The target is an ATP-dependent RNA helicase from a flowering plant (Pentapetalae), and the sequence used here may cover just one of its domains. The site spans a helix, the loop after it and neighboring strands, with hydrophobic side chains bordered by charged ones.

Target sequence: MDSTDSLNPNRALTDTRFSDLKPPLSRPVLDALTQAGFHHCTPVQATTIPLLCGYKDVAVDAATGSGKTLAFVVPLVEILRRSSSPPKPLQVMGIIISPTRELSSQIYSVAQPFIATLSNFKSVLLVGGVDVKADLKRIEEEGANLLIGTPGRLFDIMERLDILDFRNLEVTDPIS

The starting binder, a 112-residue nanobody: EVQLVESGGGLVQAGGSLRLSCVASGITAISKRMAWYRQPPGNERDWVATILSVNTYYADSVKGRFTVSRDNAKNTLYLQMNSLEPEDTATYYCWDIKNNIWGQGTLVTVSS

The two are predicted to dock like this:
Amino acid sequence: MDSTDSLNPNRALTDTRFSDLKPPLSRPVLDALTQAGFHHCTPVQATTIPLLCGYKDVAVDAATGSGKTLAFVVPLVEILRRSSSPPKPLQVMGIIISPTRELSSQIYSVAQPFIATLSNFKSVLLVGGVDVKADLKRIEEEGANLLIGTPGRLFDIMERLDILDFRNLEVTDPIS
Amino acid sequence: EVQLVESGGGLVQAGGSLRLSCVASGITAISKRMAWYRQPPGNERDWVATILSVNTYYADSVKGRFTVSRDNAKNTLYLQMNSLEPEDTATYYCWDIKNNIWGQGTLVTVSS
Repeated sequence: MDSTDSLNPNRALTDTRFSDLKPPLSRPVLDALTQAGFHHCTPVQATTIPLLCGYKDVAVDAATGSGKTLAFVVPLVEILRRSSSPPKPLQVMGIIISPTRELSSQIYSVAQPFIATLSNFKSVLLVGGVDVKADLKRIEEEGANLLIGTPGRLFDIMERLDILDFRNLEVTDPIS
Repeated sequence: EVQLVESGGGLVQAGGSLRLSCVASGITAISKRMAWYRQPPGNERDWVATILSVNTYYADSVKGRFTVSRDNAKNTLYLQMNSLEPEDTATYYCWDIKNNIWGQGTLVTVSS
């Protein structure tokens, strides 16, 4: 049985600060967390962020609700930061897949301050509701390094744009 | 050289089933990120299903009827197609997303 702390009955936070996580988060991500008002991890963040930072998986399945968005976005951004150079404009370095347009849009919005810490890194929201040609044209003109969206539109776009490069989009075992 | 070869297509009556196979050669294991697409006659290629390691995703038109799976020991990706409809008529292709390699396609014709 999980007991609620009587001194902080509505607090979902632990005593673990983002700045105390091991391995350490990068300075730009810590600064983005501070600017957004995040200082202490929730239990799931404290457990999940260090674990996911040890992987190299850049294809995120965001099937759960948006309340856990930082637990996936923070390690994804840190994994993407490990690249030694900025990506080329059409080099897809990661994907986030979620089941609904509304959840995908929310993840996209929450992720922006953290994605902005990456140099010359362009994210694109792909959820449908507009003509697919508009998404294609935007990607061709502006680039796309992180795709966030629903499965149908995301995989449709990935196939239609032969110029997209997915060689850096793979799953690897965790770092031991 | 890495090659993907689809098989298992053919003529089937509506309501029937087929299992498509996509066999990879020239590598020790198929990529973790694989997909099935189909091209109906006279139309553009449409997404059918994707497998990313263990997670699977399906187009709305095939959910509940089609199942993508992988046998790593045989270097083979499968598409089990049940309750086939005439609208499923198409050439079916497998795609290795990382390596950007497509198979040659296998034709599925569903008659009413």

Residues are numbered sequentially along each chain, not by an antibody scheme. All structures and binding effects here were computed, not measured.

At the start, the binder's framework residues Y37, E44, W47 and W102 met the target helix between P151 and R160. CDR1 lay against target L169 and V171, CDR2 reached target D61 and F155, and CDR3 covered target M158, E159 and F166.

## Round 1: I97→A and N100→G

The predicted effect of I97→A with N100→G was to reduce binding sharply relative to the starting design. Binder I97 had rested against target F166, while N100 grazed target D162. The variant could not be placed reliably on the target. Lost hydrophobic contact is one plausible cause.

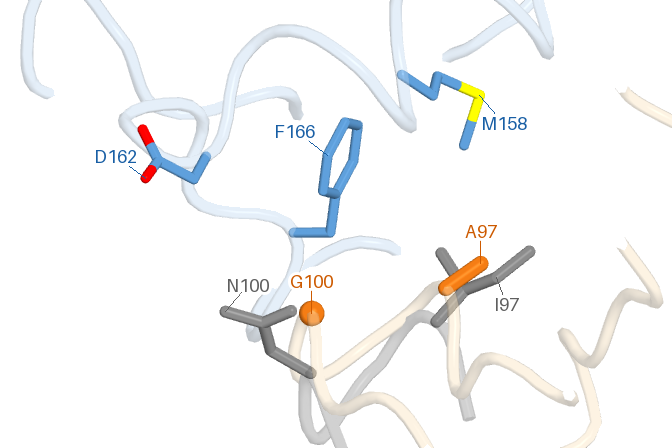
I97→A and N100→G near target M158, D162 and F166, with old side chains gray, new ones orange and target residues blue. Throughout, dashed lines are the polar contacts of just the one model drawn; the text follows the consensus of the predictions, so the two can differ.

## Round 2: Y57→L and I97→F

Once Y57→L and I97→F were in the sequence, predicted affinity was far lower. Binder Y57 had hydrogen-bonded to target D61 and lain against the target's I97, P151 and F155. Leucine offers neither the ring nor the hydroxyl, though the bulkier F97 may also have contributed. No dependable binding geometry emerged.

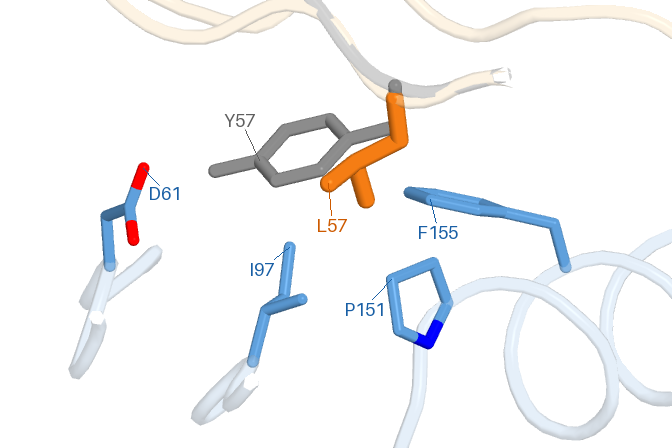
Y57→L overlaid on the earlier pose, with target D61, I97, P151 and F155.

## Round 3: R33→F and K98→E

Next came R33→F with K98→E, a binder expected to bind much more weakly than the start. Binder R33 had hydrogen-bonded to the backbone of target L169, which a phenylalanine side chain cannot do. K98→E reversed a charge near target R167 and E170. The new contacts remained uncertain.

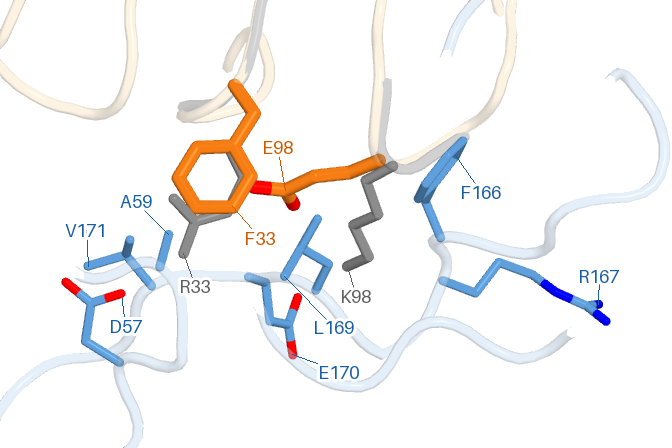
R33→F and K98→E overlaid on the earlier pose, with target R167, L169, E170 and V171.

## Round 4: Y57→F and I97→V

After Y57→F and I97→V, computed affinity was far lower. These small changes removed the hydroxyl that bonded to target D61 and shortened the side chain against target F166. Without a reliable complex, their effects could not be separated.

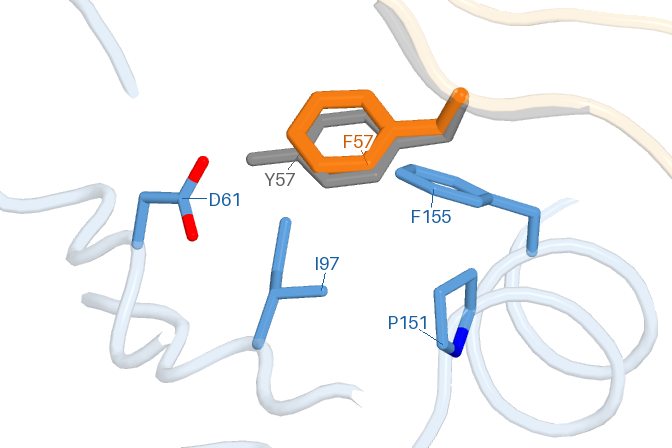
Y57→F overlaid on the earlier pose, with target D61, I97, P151 and F155.

## Round 5: S53→G and N55→S

The variant with S53→G and N55→S showed a predicted gain in affinity and became the best design so far. Binder G53 now brushed target V171 and T172, and S55 only grazed target D61, as N55 had. Nearby, binder L52 gained contact with target F155, suggesting that CDR2 had settled differently.

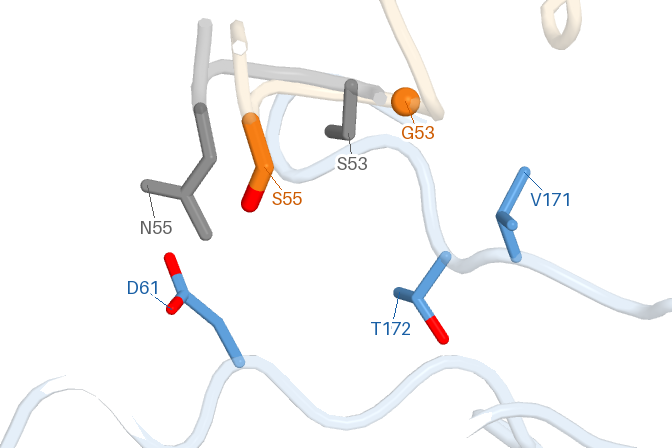
S53→G and N55→S near target D61, V171 and T172.

## Round 6: R33→W and K98→D

Relative to the new best design, R33→W with K98→D was predicted to reduce binding greatly. Binder R33 had been hydrogen-bonding to the target backbone at F166 and L169, while K98 leaned on target R167. As in round 3, an aromatic and an acid replaced two positive residues, and no trustworthy complex resulted.

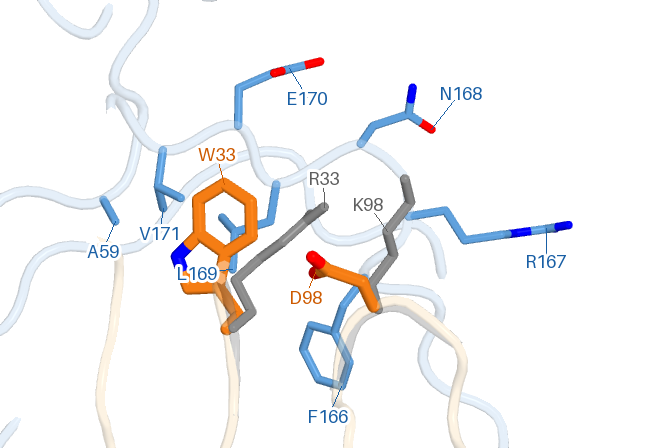
R33→W and K98→D overlaid on the earlier pose, with target F166, R167, L169 and V171.

## Round 7: S55→P and I97→S

With S55→P and I97→S in place, modelled affinity was much lower. Serine is a small, polar substitute for the isoleucine against target F166, and proline constrains the CDR2 backbone near target D61. Either could explain why the variant found no clear placement.

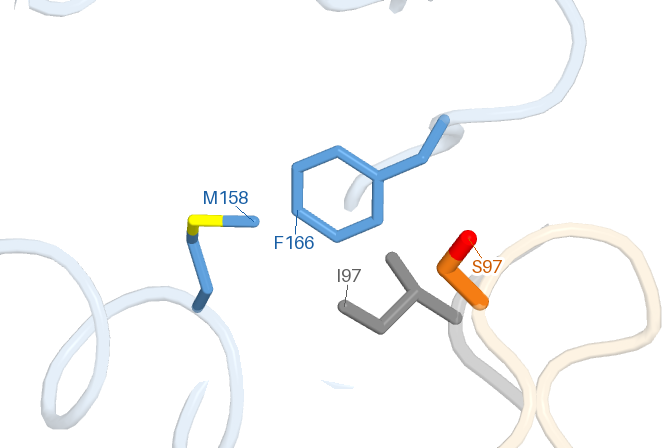
I97→S overlaid on the earlier pose, with target M158 and F166.

## Round 8: T50→L and G53→Y

The binder carrying T50→L and G53→Y was predicted to bind far more weakly than the best design so far. Binder T50 had sat against target F155, and G53 close to target V171. Both replacements add bulk, so crowding is plausible, although the new geometry was unresolved.

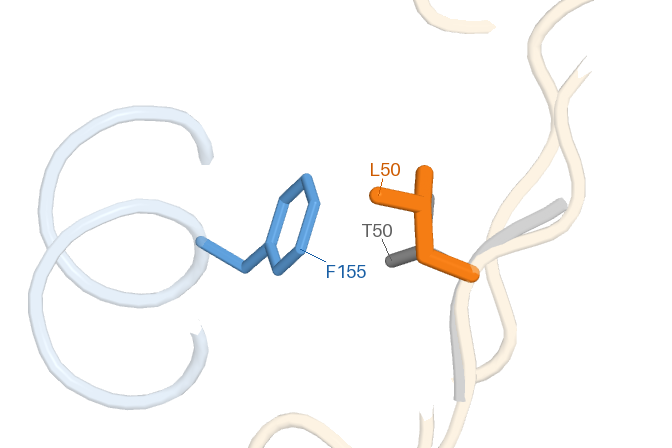
T50→L overlaid on the earlier pose, with target F155.

## Round 9: T50→L and I97→P

After T50→L and I97→P, expected affinity was far lower. Leucine again replaced the threonine facing target F155, while proline replaced the partner of target F166 and may have distorted CDR3. There was no reliable complex to inspect.

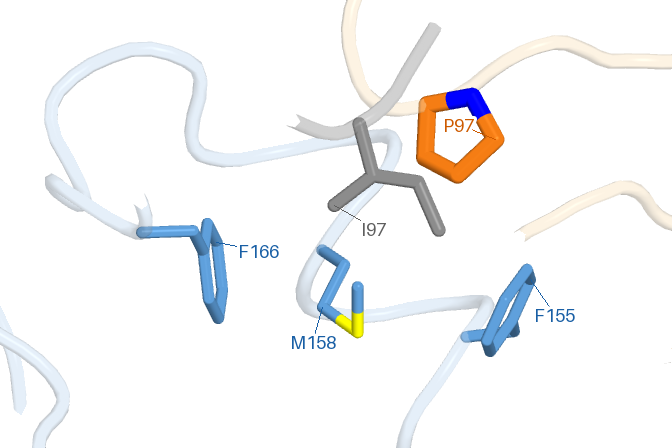
I97→P near target F155, M158 and F166.

## Round 10: T50→S and N100→K

T50→S with N100→K gave a computed gain in affinity, and both were carried forward. Binder N100 had hydrogen-bonded to target D162. The longer lysine bonded to the target backbone at D162 and L164 and lay against D162 and F166. Binder S50 kept threonine's contact with target F155.

The lysine's reach may have outweighed the loss of binder Y57's hydrogen bond to target D61 and binder W95's contact with target F166, but neither substitution was tested alone.

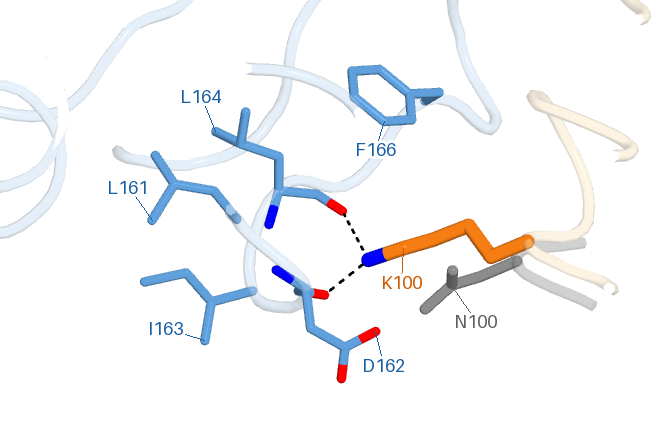
N100→K near target D162, L164 and F166.

## Round 11: G53→N and I97→A

The modelled effect of G53→N with I97→A was to reduce binding steeply. Asparagine added a side chain where glycine had skimmed target V171, and alanine removed most of the one touching target F166. As in round 1, a variant containing A97 could not be positioned with confidence.

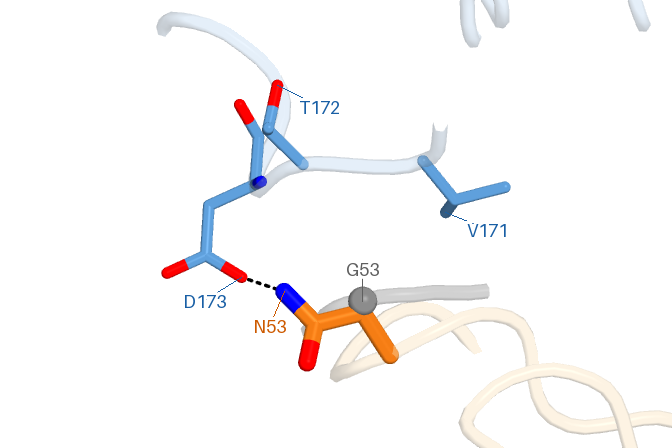
G53→N near target V171, T172 and D173.

## Round 12: S50→V and S55→N

Once S50→V and S55→N were introduced, predicted affinity was lower. Binder V50 still touched target F155, and N55 brushed target A59 as well as D61. Such similar contacts do not explain the loss.

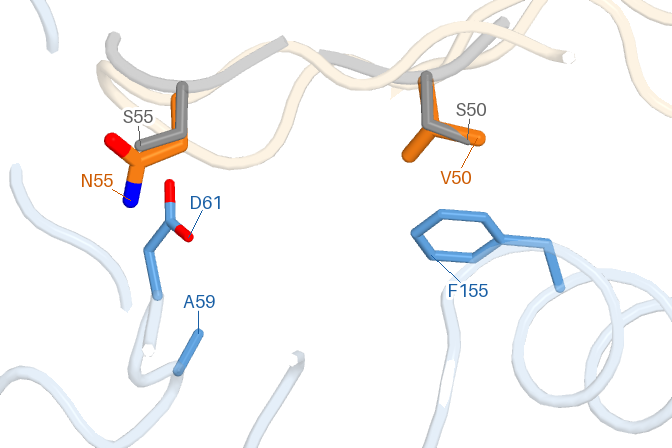
S50→V and S55→N near target A59, D61 and F155.

## Round 13: R33→W, S50→T and Y57→K

This round combined R33→W, S50→T and Y57→K, and the binder was expected to bind much more weakly. It gave up the arginine bonded to target L169 and the ring against target I97, P151 and F155, and had no dependable placement. Threonine had been accommodated beside target F155 earlier, making the other two substitutions likelier causes.

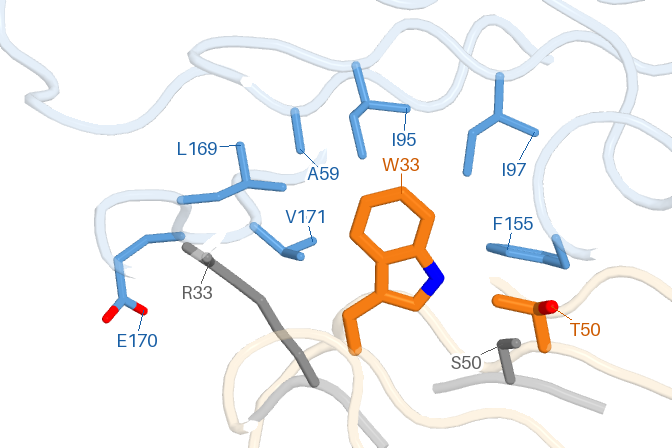
R33→W and S50→T near target F155, L169 and V171.

## Round 14: S55→G and Y57→F

After S55→G and Y57→F, computed affinity was lower. Binder G55 lost serine's light touch on target D61. F57 stayed against target D61, I97 and F155 but no longer reached P151, so reduced coverage may account for the decline.

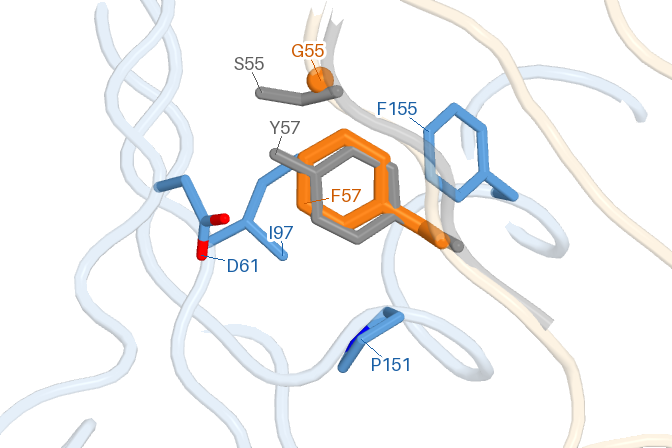
S55→G and Y57→F near target D61, I97, P151 and F155.

## Round 15: G53→I and S55→T

G53→I with S55→T produced a large predicted loss in affinity. Binder position 53 shifted from target V171 toward D57, and position 55 from target D61 to P174 and I175. Binder R33 lost its bond to target L169, Y57 left target D61, and W95 traded target E159 for F166. The added bulk seems to have displaced CDR2 and disturbed the wider interface.

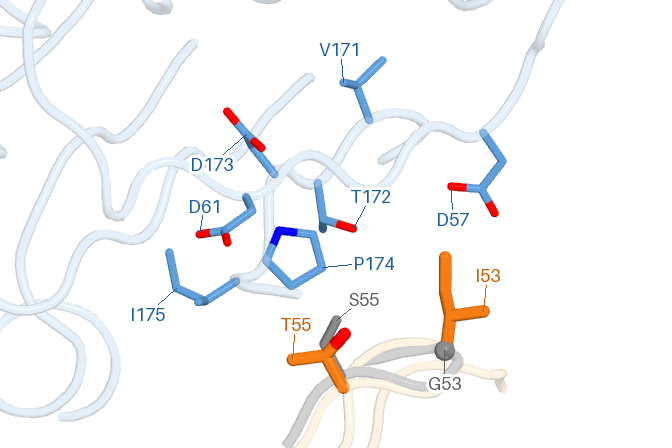
G53→I and S55→T near target D57, D61, V171, P174 and I175.

## Round 16: R33→Y and I97→L

R33→Y with I97→L did essentially nothing to predicted binding, and neither was kept. Binder Y33 lacked arginine's backbone hydrogen bond but lay against target A59, L169 and E170. L97 touched target M158 as well as F166, and binder S55 gained a hydrogen bond to target D61. Gains and losses apparently balanced.

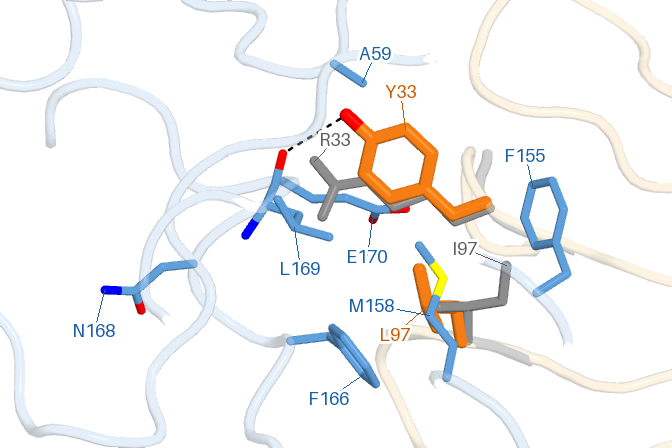
R33→Y and I97→L near target A59, M158, F166, L169 and E170.

## Round 17: R33→I, L52→M and K98→R

With R33→I, L52→M and K98→R in the sequence, predicted affinity was higher, and all three were kept. Binder I33 preserved contact with target L169 and V171 but gave up the backbone hydrogen bond. Where K98 had only leaned on target R167, R98 bonded to the backbone of both R167 and L169, seemingly taking over that role.

Binder L52 had touched target F155, whereas the longer, flexible methionine reached the target strands at A59, V60, D61, I95 and I97. Binder S55 and Y57 also gained hydrogen bonds to target D61. The credit cannot be assigned to any one substitution.

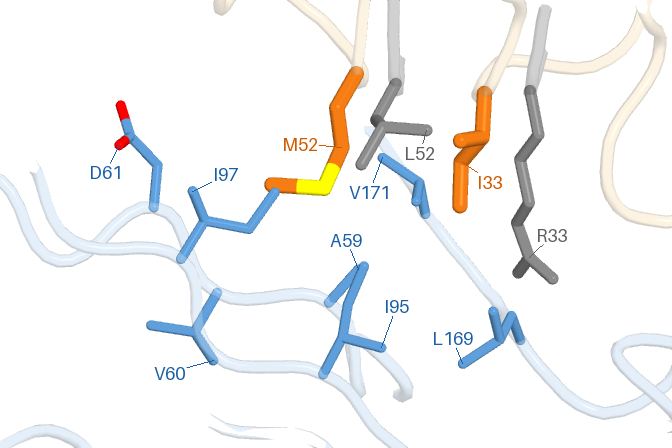
R33→I and L52→M near target A59, V60, D61, I95, I97, L169 and V171.

## Round 18: I97→V and N99→D

The binder with I97→V and N99→D was predicted to bind about as strongly as the best design so far, and was not adopted. Binder V97 retained target F166 but lost F155 and M158, while position 99 made no lasting contact either way. Binder I33 picked up target F155, perhaps compensating, and R98 shifted from target L169 toward R167.

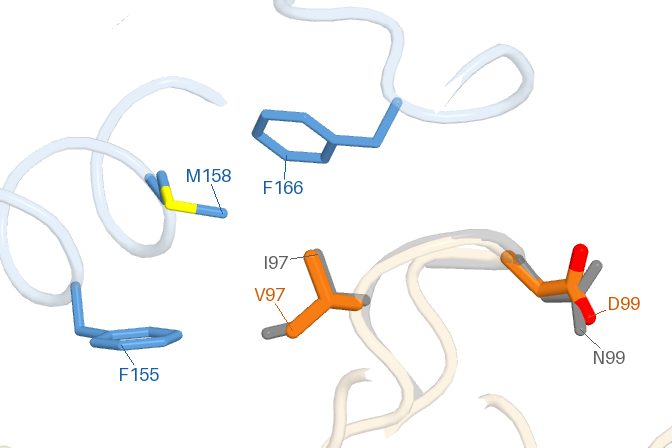
I97→V and N99→D with target F155, M158 and F166.

## What this target wants from a binder

The best design overall came from round 17 and was predicted to bind far better than the start, with a confidently modelled interface. It carried R33→I, T50→S, L52→M, S53→G, N55→S, K98→R and N100→K.

Final sequence: EVQLVESGGGLVQAGGSLRLSCVASGITAISKIMAWYRQPPGNERDWVASIMGVSTYYADSVKGRFTVSRDNAKNTLYLQMNSLEPEDTATYYCWDIRNKIWGQGTLVTVSS

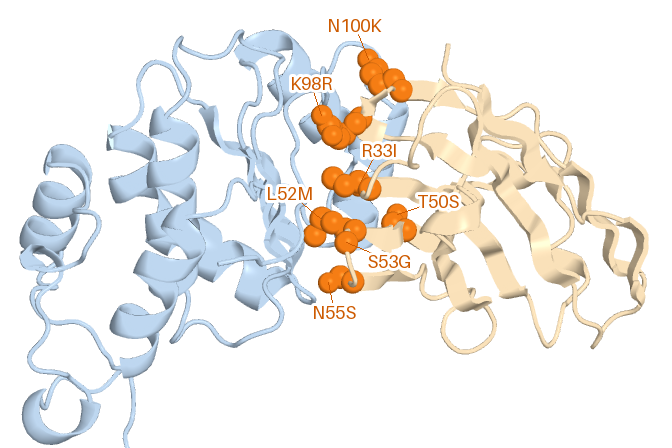
The final complex, with the target pale blue, the binder pale orange and side chains that differ from the start as orange spheres.

The predictions favor hydrophobic cover for target F155, M158 and F166, supplied by binder W47, Y57, W95 and a medium-sized aliphatic residue at 97. Isoleucine served there, with leucine and valine tolerated in some combinations. Binder I33 and M52 extended that cover to the target's loop and strands.

Around this core, they favor hydroxyls at binder 55 and 57 for target D61, and long, positive side chains at 98 and 100 for the target's loop backbone. Salt bridges completed the rim, pairing binder K32, E44, R45 and K100 with target D173, R160, E159 and D162, respectively.

Because substitutions always came in groups, lessons about single positions remain inferences. With that caution, the predictions favor keeping binder 50 and 53 small, retaining Y57, and avoiding tryptophan or phenylalanine at 33, acids at 98, and tiny, aromatic or proline residues at 97.